Designing a minibinder against ribosomal protein eL18

The target was eL18, a protein of the large ribosomal subunit of Methanosphaerula palustris. The site spanned several helices, a short strand and adjoining loops, mixing charged side chains with exposed backbone and nonpolar surface.

Target sequence: MTGRVKKTNPRLTSLITTLKDASRTGEVKIWRDIANRLEASTSAHAEVNISKINRYAAEGETILVPGKVLGSGMLNQSVRVAALNFSESAVSKIAKAQGTCMTIEELLANNPKGSRVRILR

Starting binder, a helical miniprotein of 77 residues: DLMEEFRRLIDKFRYLLKKAGLSKEITAAAMVYAQEFETFEEKGYSEARLRISVSNLRELFENNREEFEEAEKKANQ

This is the structural model for those sequences.
């Protein structure tokens, strides 16, 4: 079936390794948790729509989706979202609400302690 | 021109990585944008994606200014 997830996607493999290293070095459990979620085979990667982000967004938090953000639904607030990927519709809606889209790699580089990060799946 | 700025930032990243090295975290983040730049050149891009990508790459340089300045110093030896 869906076999092994990591051999054919070098970006994902690099990200998982970097997250595990950061978790160990900095003793930051969230990065290990994200790495484990991304390492899981099958369709374990999150697929989160804009509507769910709108429902759970909290001021001052960065939402981390361990997977892809999809563009269905409404967004009526500024959000900061990190994910593996974003659909074009999701990018447009987040930008229109004056929010931020970033990669998980970027979030890790800029916020290595994982402060005020909320995982949404 | 944002595509020209994108190219300049990527070229700077690649140069510093090769000449001086950068942390694993910064390297991983910047490599995503390096690949995206090549995709934008080959297949095109939306205005929104370009604007966000360049803004995010600028922010990566700003948030890690000390490391990039040290790398520049090493590269100039």

Every gain, loss and neutral effect described here was a computational estimate, as was every structure; none was measured.

At the start, the binder's second helix lay against target Thr18, Glu105 and Glu106, while its third ran past target Glu88, Cys101 and Asn110. In each round, a script made one or more replacements in the parent sequence, meaning the best design so far.

Round 1 introduced p.Ala48Glu/p.Arg49Ala in the third helix and was predicted to be severely damaging. Binder Arg49 had formed a salt bridge with target Glu88, hydrogen-bonded to the backbone of Phe86 and rested against Val91, which binder Ala48 only grazed. The variant could not be placed reliably on the target. Removing a positive charge and adding a negative one near Glu88 may both have hurt, but their effects could not be separated. The starting design remained the parent.

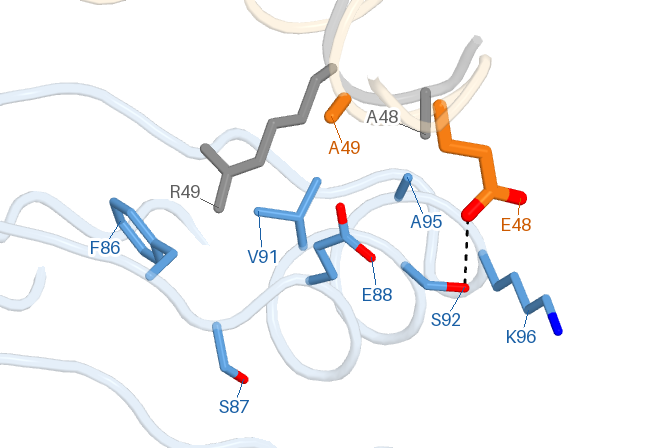
The replacements p.Ala48Glu/p.Arg49Ala near target Phe86, Glu88 and Val91, with old side chains in gray, new ones in orange and target residues in blue. Only one of the repeated predictions is pictured each time, with dashes for its possible hydrogen bonds; a bond that most other predictions lack is treated as absent in the text.

Round 2 changed each helix with p.Arg14Lys/p.Ile26Val/p.Ile52Phe, and was predicted to strengthen binding greatly. Binder position 14 made no lasting contact in either form, and position 26 continued to brush target Ala109. At position 52, isoleucine had leaned only on target Cys101, whereas phenylalanine also reached Val91, Ala95, Gly99 and Thr100. A broad ring covering this largely nonpolar patch was the likeliest explanation, although the round did not isolate it. All three replacements entered the parent sequence.

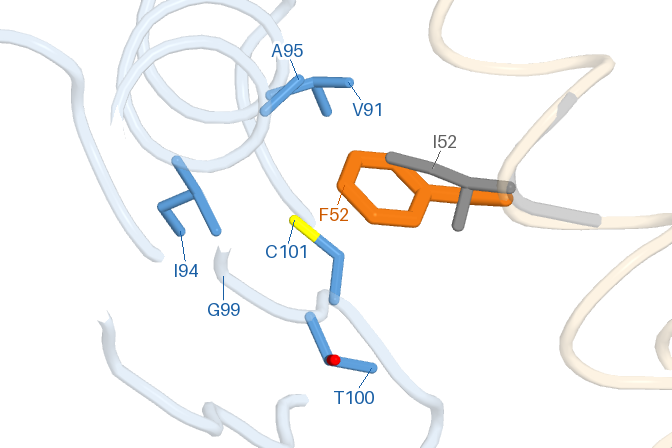
The replacement p.Ile52Phe with target Val91, Ile94, Ala95, Gly99, Thr100 and Cys101.

In round 3, p.Phe52Leu was predicted to be probably damaging. Leucine kept hold of target Val91 and Cys101 but fell short of Ala95, Gly99 and Thr100, and binder Arg49 slipped away from Val91. This suggested, tentatively, that the patch needed reach as well as hydrophobicity. Phe52 was retained.

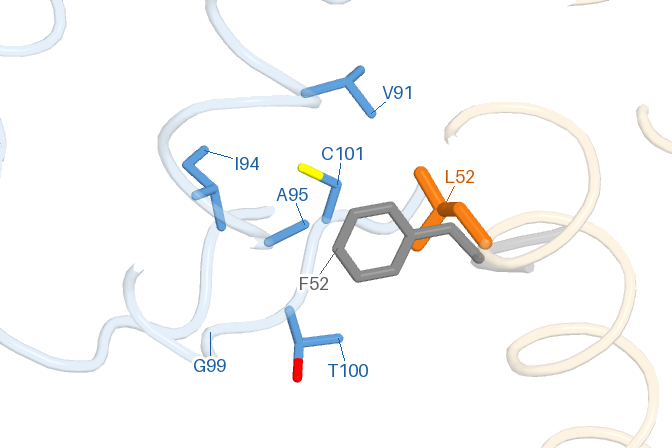
The replacement p.Phe52Leu beside target Val91, Ala95 and Cys101.

Round 4 combined p.Lys24Ala/p.Glu25Ala/p.Phe52Ile and was expected to reduce affinity. In the binder's second helix, position 24 lost its salt bridge to target Asp21, and position 25 left Thr18 while staying against Leu108 and Ala109. Binder Ile52 again reached only target Cys101. Either the missing charge pair or the missing ring could have been responsible, and the combined result said little about any single replacement. None was carried forward.

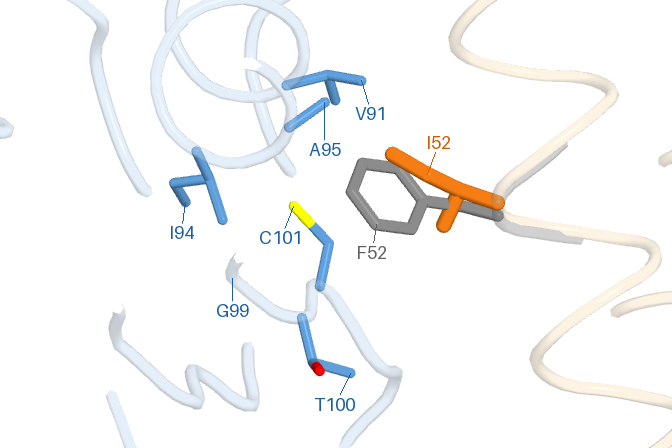
The replacement p.Phe52Ile with target Val91, Ala95, Thr100 and Cys101.

Round 5 tested p.Arg49Gln alone, which was predicted to weaken binding sharply. Glutamine merely skimmed target Glu88 and Val91, with neither the salt bridge nor the hydrogen bond to the Phe86 backbone. Binder Ser46, in the preceding loop, also lost its hydrogen bond to Glu88. Arginine's length and positively charged tip apparently secured this end of the interface in a way that a shorter, neutral amide could not. The parent kept Arg49.

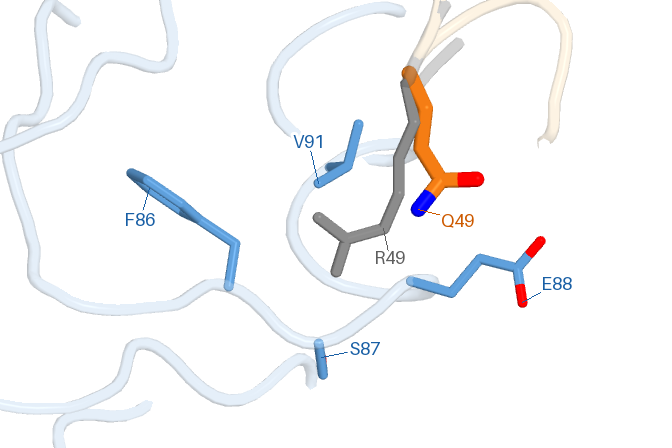
The replacement p.Arg49Gln near target Phe86, Ser87, Glu88 and Val91.

Round 6 brought p.Ala28His/p.Ala29Asn to the second helix, with a large expected reduction in affinity. Binder Ala29 had sat against target Glu105, and Ala28 had lightly touched Ser14, Thr18 and Glu105. No dependable bound arrangement emerged for the variant. Alanine lets helices approach closely, so larger side chains may have found no room, though either replacement could have been the cause. Both alanines stayed.

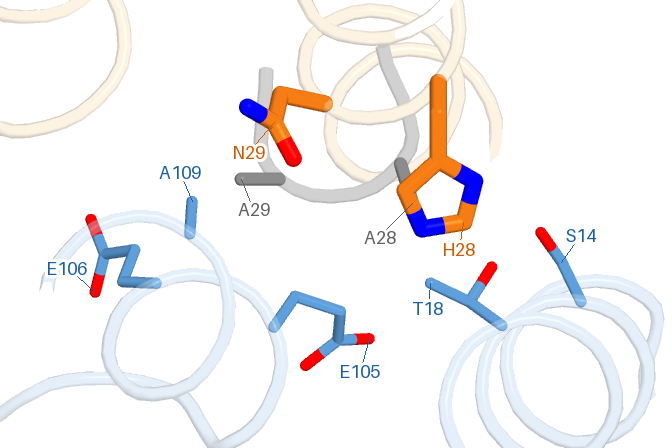
The replacements p.Ala28His/p.Ala29Asn with target Ser14, Thr18, Glu105 and Glu106.

In round 7, p.Glu25Ala on its own was expected to enhance affinity substantially. The binder's glutamate had lain against target Thr18, Leu108 and Ala109, while alanine touched only Ala109, so the contacts alone did not explain the gain. Plausibly, it had been costly to strip water from a carboxylate with no positive partner, and alanine also suits a helix well. In hindsight, the other replacements in round 4 had probably masked this benefit. Ala25 joined the parent sequence.

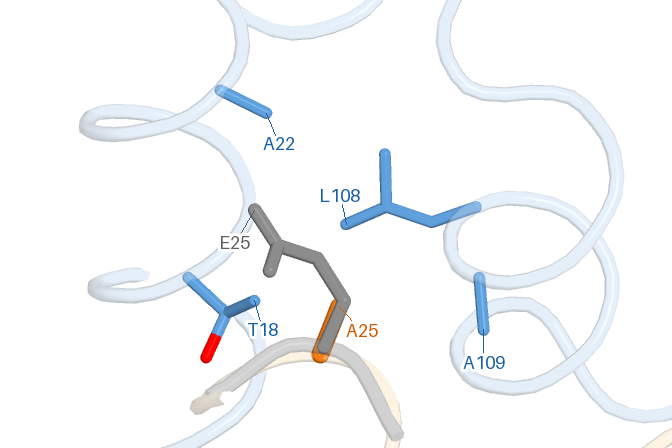
The replacement p.Glu25Ala beside target Thr18, Ala22, Leu108 and Ala109.

Round 8, p.Asp11Glu/p.Arg51Lys, was predicted to be tolerated, with essentially no change. These binder positions, in the first and third helices, had no persistent contact with the target before or after, and each kept its charge. The parent sequence was left as it was.

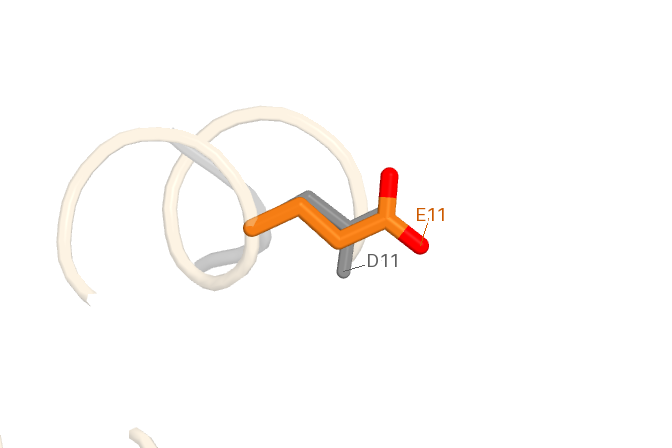
The replacement p.Asp11Glu, with no target residue near enough to be drawn.

Round 9 placed p.Asn64Trp in the third helix and was predicted to be highly damaging. Binder Asn64 had hydrogen-bonded to target Asn110. Tryptophan instead lay against Ala109 and bonded to its backbone, an exchange that did not obviously account for so large a loss. The bulky ring may have been hard to accommodate at this end of the site. It was discarded.

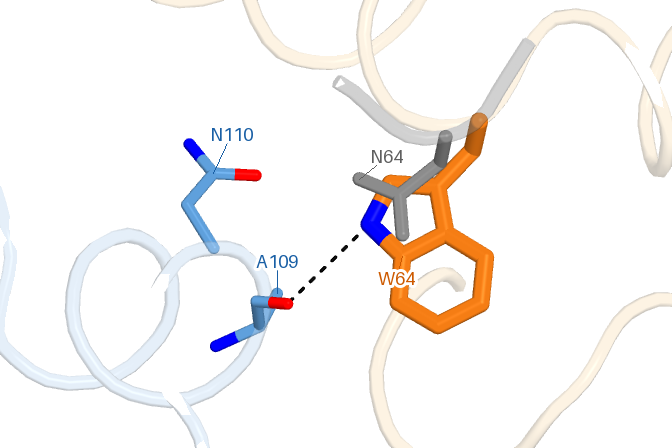
The replacement p.Asn64Trp with target Ala109 and Asn110.

In round 10, p.Phe52Gly/p.Asn63Gln was predicted to weaken binding. Glycine gave up the whole patch that binder Phe52 had covered, while position 63 stayed against target Asn110. A new salt bridge between binder Glu59 and target Arg80 was evidently not enough to compensate. Loss of the ring, perhaps with glycine's tendency to loosen a helix, was the more plausible cause, though Gln63 could not be excluded. The parent was unchanged.

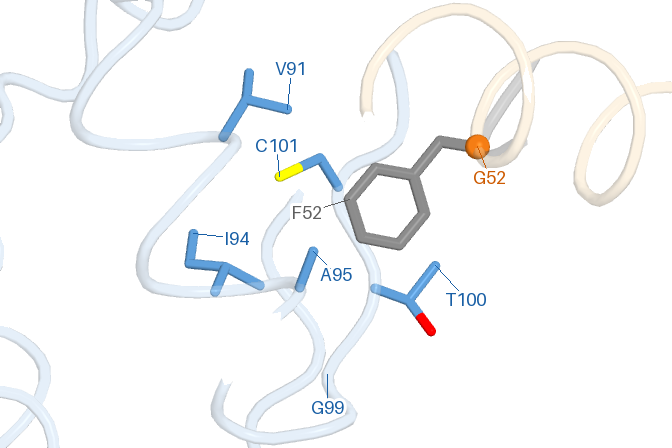
The replacement p.Phe52Gly near target Val91, Ile94, Ala95 and Cys101.

Round 11 paired p.Lys24Thr/p.Arg49His and was expected to reduce affinity steeply. Binder position 24 drew back from target Thr18. Histidine at 49 still touched and hydrogen-bonded to target Glu88, but lost the salt bridge and the contacts with Phe86 and Val91. Histidine is shorter than arginine and usually neutral, so the result echoed round 5, although Thr24 may have contributed. Neither replacement was kept.

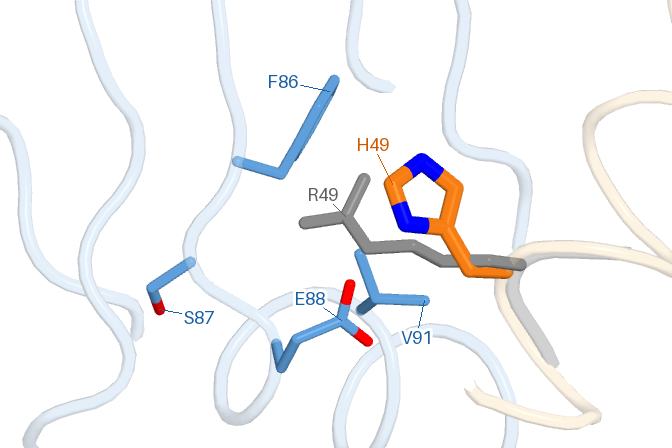
The replacement p.Arg49His beside target Phe86, Glu88 and Val91.

Round 12 made p.Asn56Leu in the third helix, and binding was predicted to weaken markedly. Binder Asn56 had hydrogen-bonded to both the backbone of target Cys101 and the side chain of Glu106. Leucine, similar in size, touched both residues but could bond to neither. Further along the helix, binder Arg49 lost its grip on target Phe86 and Glu88. The asparagine thus seemed both to satisfy polar groups and to hold the helix in position, and it stayed in the parent.

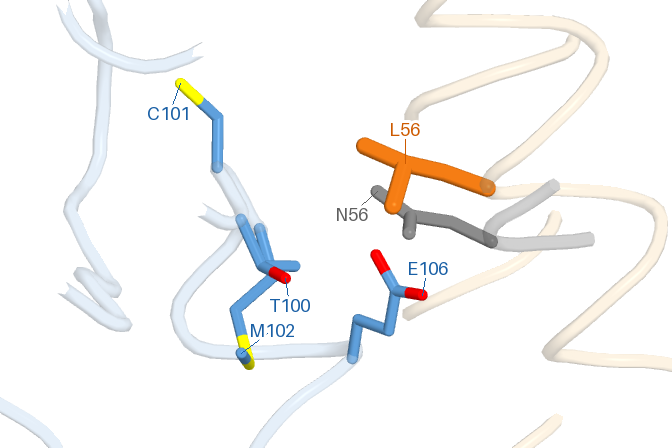
The replacement p.Asn56Leu with target Thr100, Cys101, Met102 and Glu106.

Round 13, p.Ala29Lys/p.Tyr33His in the second helix, was predicted to be very damaging. Binder Ala29 had nestled against target Glu105, and Tyr33 had hydrogen-bonded to Glu106; afterwards, no trustworthy model of the complex was obtained. Lysine might look attractive beside glutamates, but crowding at position 29 would fit both this round and round 6. Losing the tyrosine's reach was another possible cause. The pair was dropped.

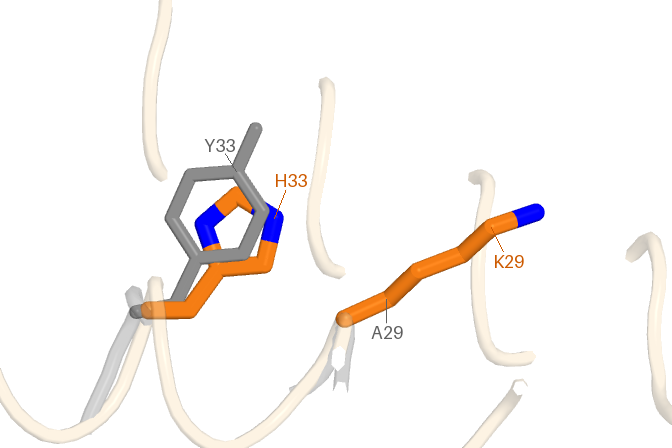
The replacements p.Ala29Lys/p.Tyr33His, with the old binder overlaid on the new pose and no target residue close enough to be drawn.

In round 14, p.Asn64Leu was expected to leave affinity about the same. Leucine traded the hydrogen bond to target Asn110 for contact with Ala109. Elsewhere, binder Asn63 left Asn110, and binder Thr39, Phe40 and Arg49 met target Met1. The hydrogen bond therefore appeared replaceable, which pointed to size or shape as tryptophan's problem in round 9. With no clear gain, the parent kept Asn64.

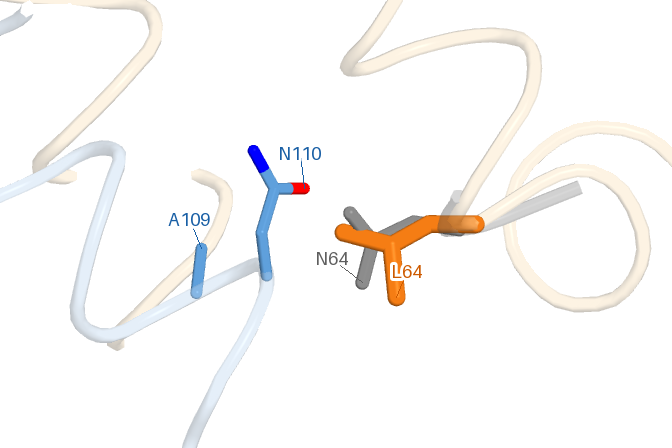
The replacement p.Asn64Leu beside target Ala109 and Asn110.

Round 15 introduced p.Ser53Arg/p.Glu70Lys in the third helix and was predicted to be advantageous. Neither original binder residue had engaged the target consistently. Arg53 now just reached target Cys101, while Lys70 remained clear of the interface. Binder Tyr33 also settled against target Thr103, hydrogen-bonding to its side chain and backbone. A small shift in fit may have helped, as may added positive charge near a glutamate-rich site, but neither replacement could be credited alone. Both were adopted.

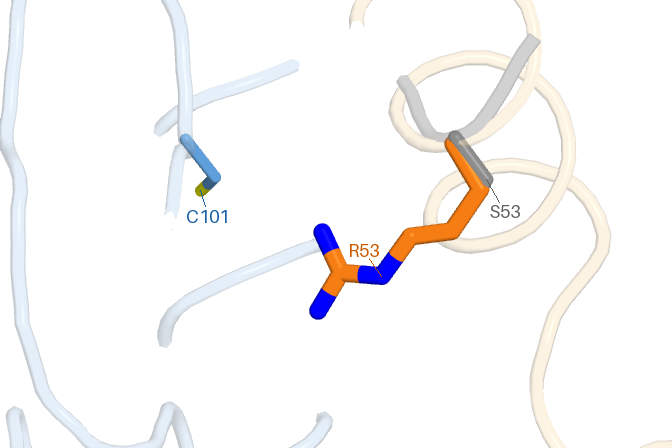
The replacement p.Ser53Arg with target Cys101.

The best design overall was the one from round 15, carrying p.Arg14Lys/p.Glu25Ala/p.Ile26Val/p.Ile52Phe/p.Ser53Arg/p.Glu70Lys. It was predicted to bind far more strongly than the starting design, and its interface was modelled with confidence.

Final binder sequence: DLMEEFRRLIDKFKYLLKKAGLSKAVTAAAMVYAQEFETFEEKGYSEARLRFRVSNLRELFENNREEFEKAEKKANQ

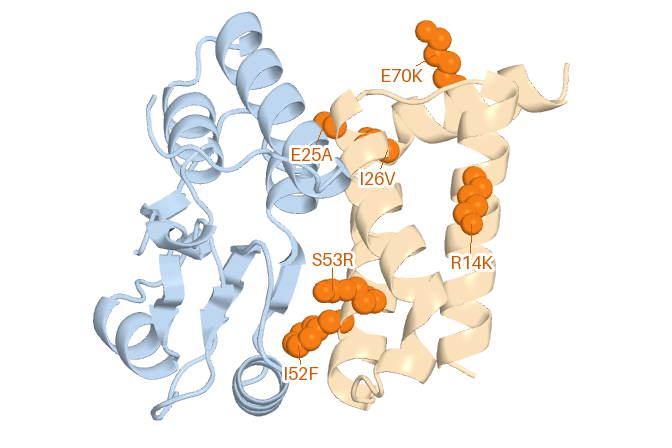
The whole final complex, with the target in pale blue, the binder in pale orange and side chains that differ from the start as orange spheres.

Taken together, the predictions favored a binder anchored by its third helix. They preferred arginine at 49, pairing with target Glu88 and bonding to the Phe86 backbone, and asparagine at 56, linking the target's Cys101 backbone to Glu106. Less conclusively, they favored a broad aromatic side chain at 52, where phenylalanine covered target Val91, Ile94, Ala95 and Gly99 through Cys101.

On the second helix, they clearly preferred alanine to glutamate at 25, facing target Ala109. Evidence from combined replacements also supported small residues at 28 and 29 against target Glu105, lysine at 24 near Asp21, and tyrosine at 33 reaching Thr103 and Glu106. The changes to avoid, by these predictions, were shorter, neutral residues at 49, a nonpolar residue at 56, smaller side chains at 52, added bulk across 28 and 29, and tryptophan at 64, where asparagine and leucine served about equally well.